Engineer: The target is a single-stranded DNA-binding protein from Bifidobacterium.

Target sequence: MTDSIQRLILIEGRLARAPEIDDATGTARLTIGVRTADGIETIICTARGASHLDNLARHHAQRRTPIMVRGHVGDGDEIHVETIALDLSHDPDEATP

Starting binder: PPELEITLIGGNYDDYERVVYEMEIGNRYMRVIRTPRKKSVEYDVTVRDGDEWVTETLTVPKR

Here is the predicted structure of the unmutated complex.
Amino acid sequence: MTDSIQRLILIEGRLARAPEIDDATGTARLTIGVRTADGIETIICTARGASHLDNLARHHAQRRTPIMVRGHVGDGDEIHVETIALDLSHDPDEATP
Amino acid sequence: PPELEITLIGGNYDDYERVVYEMEIGNRYMRVIRTPRKKSVEYDVTVRDGDEWVTETLTVPKR
Repeated sequence: MTDSIQRLILIEGRLARAPEIDDATGTARLTIGVRTADGIETIICTARGASHLDNLARHHAQRRTPIMVRGHVGDGDEIHVETIALDLSHDPDEATP
Repeated sequence: PPELEITLIGGNYDDYERVVYEMEIGNRYMRVIRTPRKKSVEYDVTVRDGDEWVTETLTVPKR
């Protein structure tokens, strides 16, 4: 059985606060504000692993940082993070003001 | 049946001309290009896990 057919969940929004880092467990809790039909709601995502923590630190993820997360639904509608992709175009090296 | 089902939750608060989300760490890669259009927002999604590349385009109507 191949993994060519699976559900890909993407979440686009802004961090409602700086990632909450737990170095002892190697986890980051992300609170993402997302736009819905009824306004702005929040989604809690959990990222595990040093590569995720390094990615967040290298790109200075903080409150209001635009973020795209790929994940899957875990317990209680919590999203378990597979990939964190940060907005490179809104903080471009060569962008005009 | 589609080979990759993409569910997009949320949206950008700001209406930027174009937004590129990109991550490459090891053999994992993801790039999502957000392109606003007149009545819609187009998302070009590229994902790589191992040796498989998947590229899909989503069109989301503007509200």

Analyst: All structures and outcomes here come from a prediction model, and real binding may differ.

Engineer: The first substitution is M23H, in the binder's second strand, where methionine lies against target T83, I84 and A85. What happens?

Analyst: The variant is more likely to bind, by the model, and becomes the working design. Histidine keeps those contacts and reaches target N55, which binder I25 releases. Its polar ring may suit that helix residue.

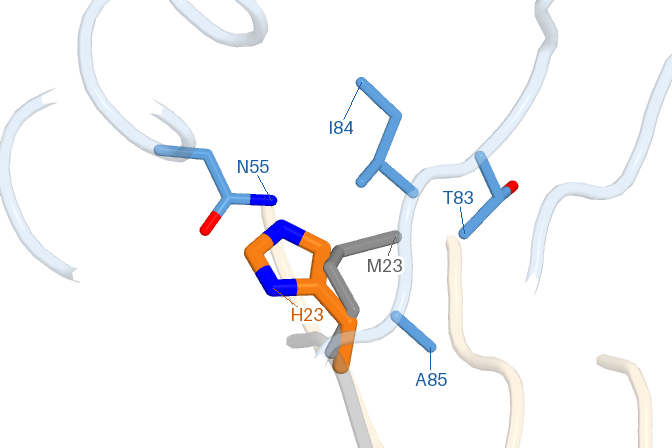
M23H near target N55, T83, I84 and A85, with the old side chain gray, the new one orange and target residues blue. The close-ups each come from a single predicted structure, whose polar contacts are dashed; some don't hold up in repeat predictions, and the text doesn't count them.

Engineer: What about D14E? That loop aspartate has no consistent contact with the target.

Analyst: The prediction is essentially unchanged, so D14 stays. The longer glutamate forms a salt bridge with target R35, but an exposed ion pair may gain little over contact with water.

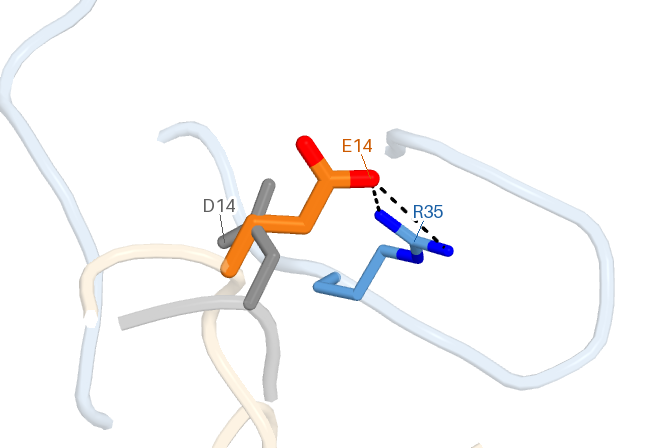
D14E beside target R35.

Engineer: L4G+E5G alters the first strand, where L4 rests on target L8 and E5 makes backbone hydrogen bonds with target Q6 and L8.

Analyst: The model finds it neutral, and neither is kept. Both glycines only graze the target. Perhaps the rest of the strand holds the pairing together.

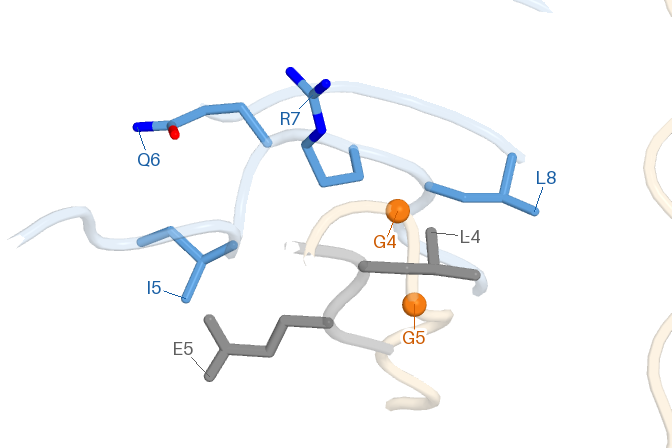
L4G+E5G with target I5, Q6, R7 and L8.

Engineer: How does V19R+E22K fare? In the second strand, V19 touches target D87 and E22 touches target L88.

Analyst: It is computed to be favorable, and both enter the working design. R19 forms a salt bridge with target D87 and lies against P66, despite the like charge of target R14 nearby. K22 keeps the L88 contact and bonds backbone to backbone with target L86. Positive charge plausibly suits this acidic end of the target, though the pair doesn't show which substitution matters.

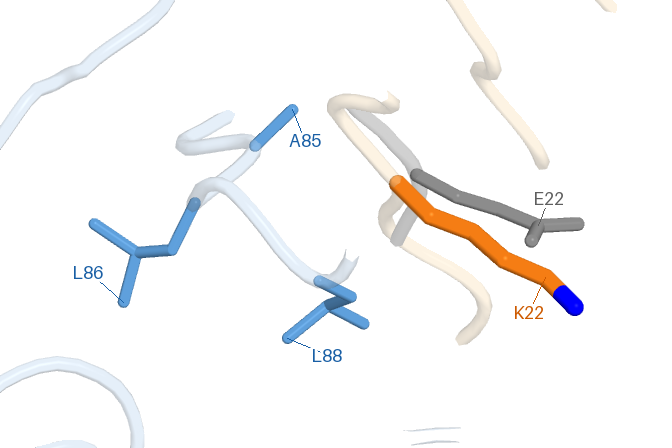
E22K with target A85, L86 and L88.

Engineer: Next is G11I+D49M. The loop glycine shares a backbone hydrogen bond with target E12, and D49, in the fourth strand, forms a salt bridge with target R70.

Analyst: By the model, binding becomes more likely, so both carry forward. Those bonds disappear: I11 merely brushes the target, and M49 settles against target Q6. Meanwhile binder H23 touches target N55 again, after losing it in the previous variant, and binder R28 engages target S51 and H52. The gain may come from that broader adjustment.

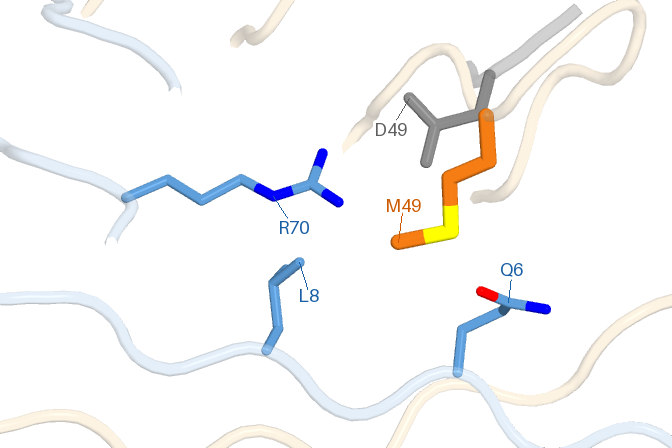
D49M with target Q6, L8 and R70.

Engineer: And E3Y? This first-strand glutamate hydrogen-bonds to target Q6 through the backbone.

Analyst: There is no appreciable predicted change, and E3 remains. Tyrosine keeps that bond, adds a backbone bond with target S4 and rests on target I5. Extra contact near the chain ends apparently counts for little.

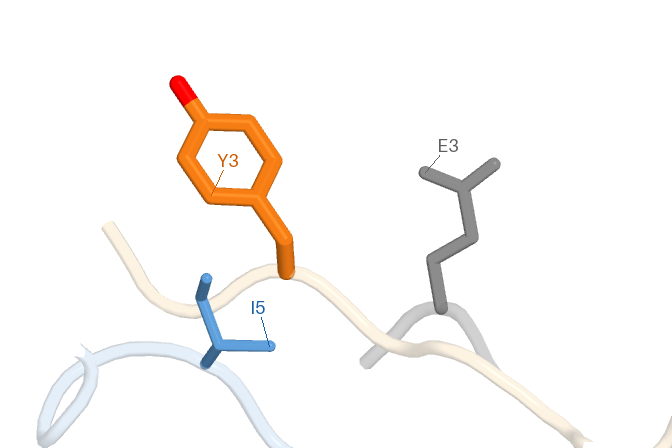
E3Y beside target I5, with the old binder laid onto the new pose.

Engineer: What if that glutamate's charge is reversed, with E3K?

Analyst: That is also computed to be neutral, and it isn't adopted. The backbone bond to target Q6 survives with all these side chains, suggesting that the position contributes mainly through its backbone.

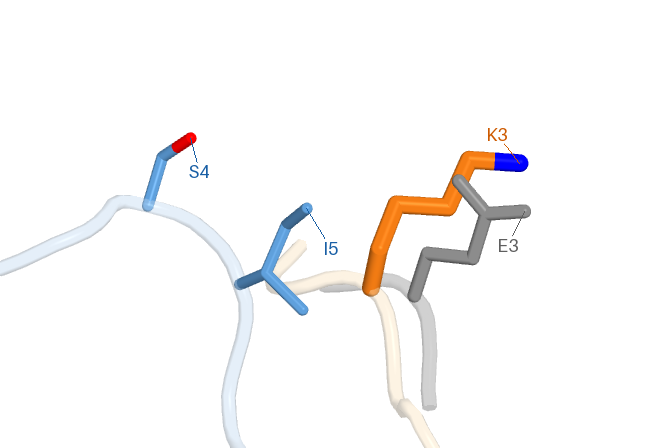
E3K near target S4 and I5.

Engineer: Consider N12S+V20Q. Loop residue N12 hydrogen-bonds to target R35. V20 lies against target S89 and A95, while its backbone bonds to target D87 and L88.

Analyst: This variant is less likely to bind, by the model, and is set aside. Serine hardly reaches R35. Glutamine preserves the backbone bonds but loses valine's packing, and binder K22 lets go of the target backbone at E94 and T96. Either site could be responsible.

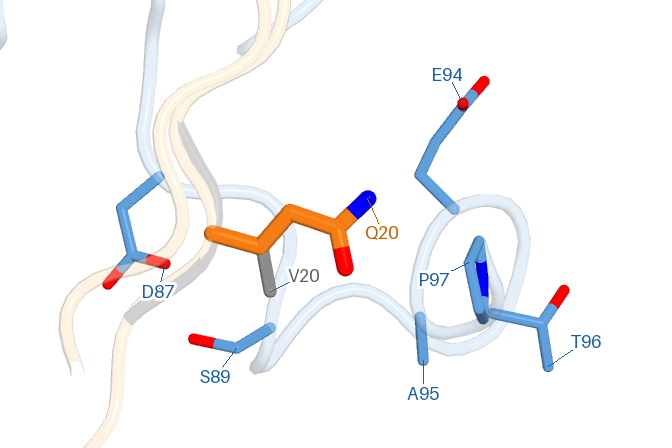
V20Q with target D87, S89 and E94 through P97.

Engineer: What about D14N+R19W? D14 just skims target R35, and R19 has its salt bridge with target D87.

Analyst: The pair is computed to be strongly unfavorable, so the working design stands. N14 makes no lasting contact. Tryptophan rests on target P66 but cannot replace the salt bridge, and binder V20 also loses its bond to D87. Since D14 touched so little, position 19 is the likelier cause.

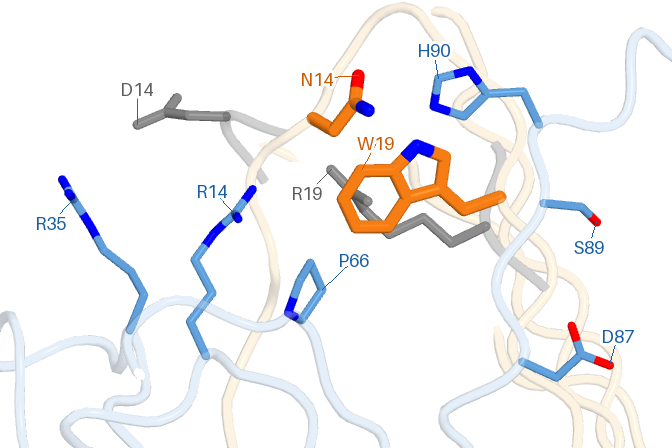
D14N+R19W with target R14, R35, P66, D87, S89 and H90.

Engineer: Now L4F+N12D. At this stage L4 touches target Q6, and N12 still hydrogen-bonds to target R35.

Analyst: The model rates this one more likely to bind, and it becomes the working design. The larger phenylalanine spans target Q6 and L8. Aspartate, about the size of asparagine, turns the R35 contact into a salt bridge. Either could help, although the earlier glycines suggest that position 4 is forgiving.

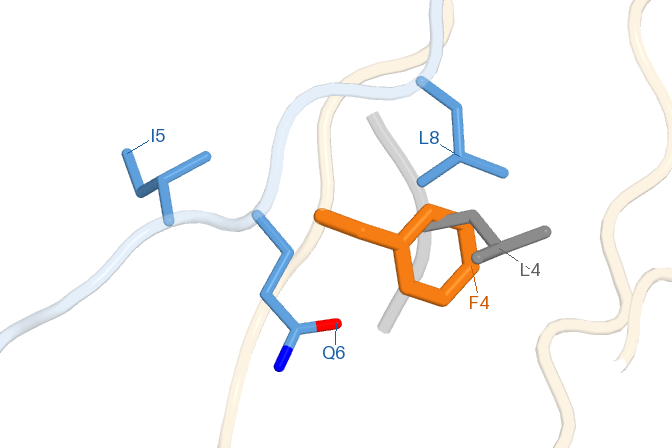
L4F with target I5, Q6 and L8.

Engineer: How does D12E+H23D do? D12 pairs with target R35, while H23 hydrogen-bonds to target N55 and lies on T83 and A85.

Analyst: Binding is far less likely, by the model, and both are rejected. No reliable arrangement of the complex emerges, so there are no contacts to interpret. A short, charged aspartate may fit poorly where methionine and histidine both sat, but the longer glutamate could also be at fault.

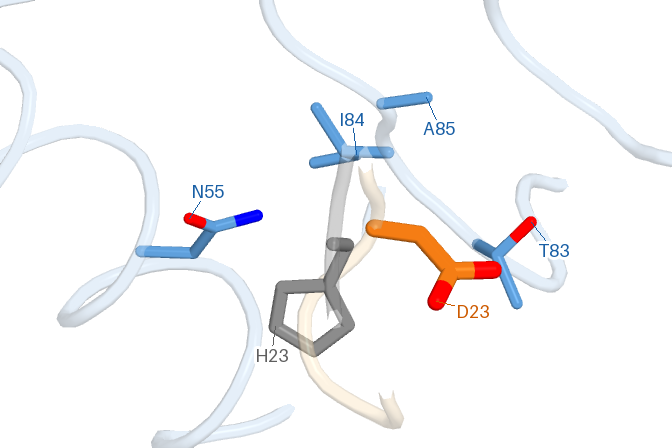
H23D with target N55, T83, I84 and A85.

Engineer: R19V alone restores the starting residue. The arginine currently touches target P66 and pairs with target D87, close to target R14.

Analyst: The reversal is computed to be very unfavorable, and R19 stays. Valine scarcely touches target S89 and loses the arginine's contacts. Binder V20 loses its bond to D87, and binder D12 its salt bridge with target R35. This isolates position 19: arginine's reach and charge seem to steady the wider interface, which also fits the tryptophan result.

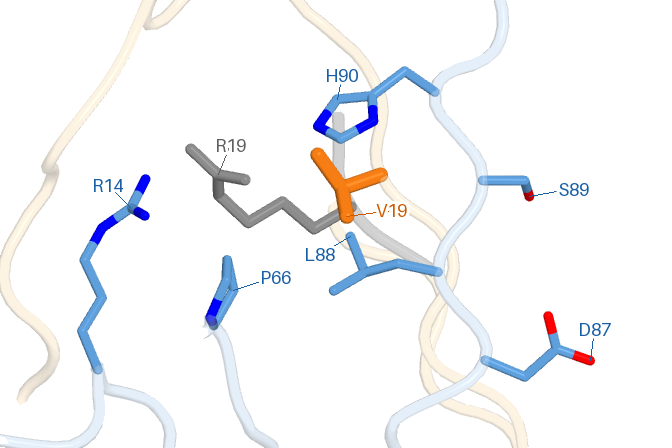
R19V with target R14, P66 and D87 through H90.

Engineer: Then Y21F+R28V? Y21, in the second strand, hydrogen-bonds to target E12 and nestles against target P66, I67, M68, A85 and D87. Loop residue R28 hydrogen-bonds to target H52 and the E82 backbone.

Analyst: This comes out much less likely to bind, by the model, and is dropped. Phenylalanine keeps most of the packing but has no hydroxyl for E12. Valine loses the arginine's bonds and only grazes target T83. New salt bridges around binder residues 12 to 15 evidently don't compensate, and the blame can't be divided between the substitutions.

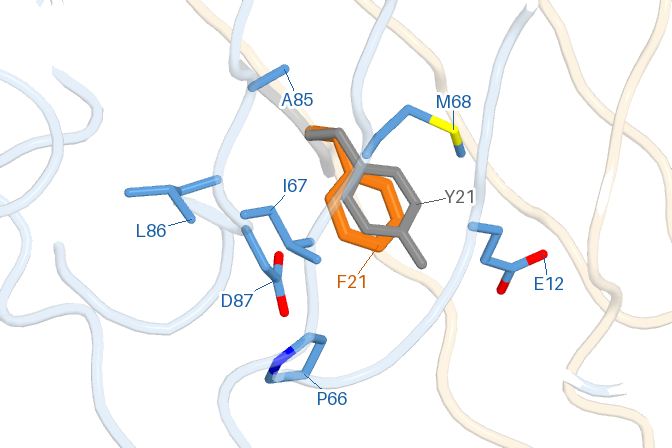
Y21F with target E12, P66 through M68 and A85 through D87.

Engineer: D12A+R34I changes two salt-bridging residues: binder D12 pairs with target R35, and binder R34, in the third strand, with target E12.

Analyst: The computed effect is sharply unfavorable, so neither is retained. Both nonpolar replacements make only glancing contact. Binder R19 swings from target D87 to E12, perhaps drawn by the charge R34 no longer balances. The cost may therefore extend beyond the substituted sites.

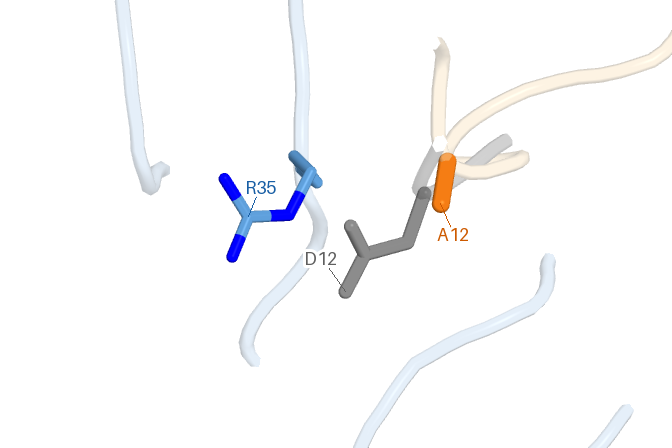
D12A beside target R35.

Engineer: What of T7I+M49I? The backbone of T7, in the first strand, pairs with target L8 and L10. M49 now lies against target L8 and R70.

Analyst: It is computed to be unfavorable, leaving the working design as it is. Those contacts persist, and I7 even adds one with target R7, so the local contacts don't explain the result. Farther off, binder R28 loses its hydrogen bond to target H52, and binder V47 leaves target L8.

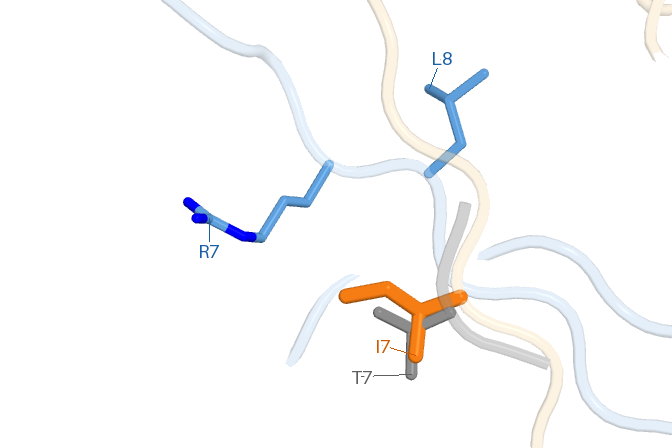
T7I with target R7 and L8.

Engineer: And R28Y+V32M? R28 bonds to target H52 and the E82 backbone, while V32, in the third strand, touches target M68.

Analyst: By the model, this variant is far less likely to bind, and it is discarded. M32 still touches M68. Tyrosine bonds to target R70 and T83 instead of the arginine's partners, and binder H23 loses target N55. Losing hold of that target helix is a plausible cause, though R28 is never changed alone.

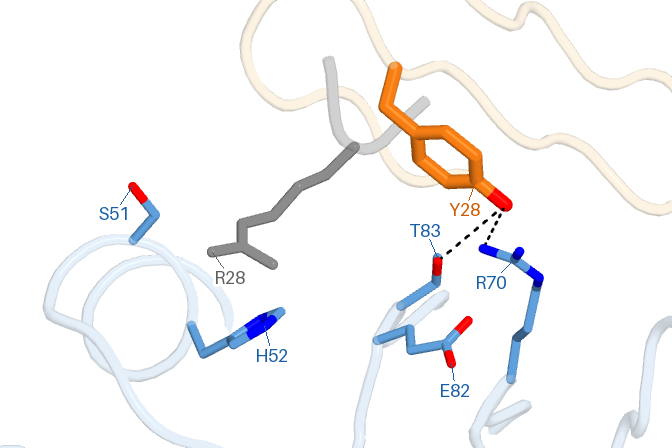
R28Y with target S51, H52, R70, E82 and T83.

Engineer: Which design is best overall?

Analyst: The one carrying L4F+G11I+N12D+V19R+E22K+M23H+D49M. It is much more likely to bind than the starting design, by the model, and its interface is predicted with confidence.

Final binder: PPEFEITLIGIDYDDYERRVYKHEIGNRYMRVIRTPRKKSVEYDVTVRMGDEWVTETLTVPKR

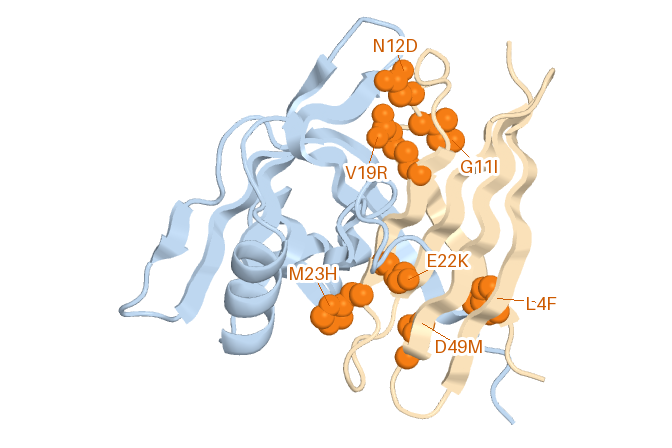
The final complex, with the target pale blue, the binder pale orange and side chains that differ from the start as orange spheres.

Engineer: What does this target want from a binder?

Analyst: The predictions favor backbone pairing along two stretches: binder residues 3 to 9 with target Q6 to E12, and binder 20 and 22 with target L88 and L86. Nonpolar binder side chains at 6, 8, 30, 32, 45, 47 and 49 cover the surface around target L8, L10, M68 and R70.

The best-supported side chains are arginine at binder 19, facing target D87, and histidine at 23, reaching target N55, since each is tested alone. Paired substitutions also point to aspartate at 12 for target R35, tyrosine at 21 and arginine at 34 for target E12, and arginine at 28 for target H52 and E82.

The predictions argue against trading those polar partners for nonpolar residues, and caution against aspartate at 23 or glutamine at 20. Binder positions 3 and 14 offer no computed gain from the extra contacts tried there.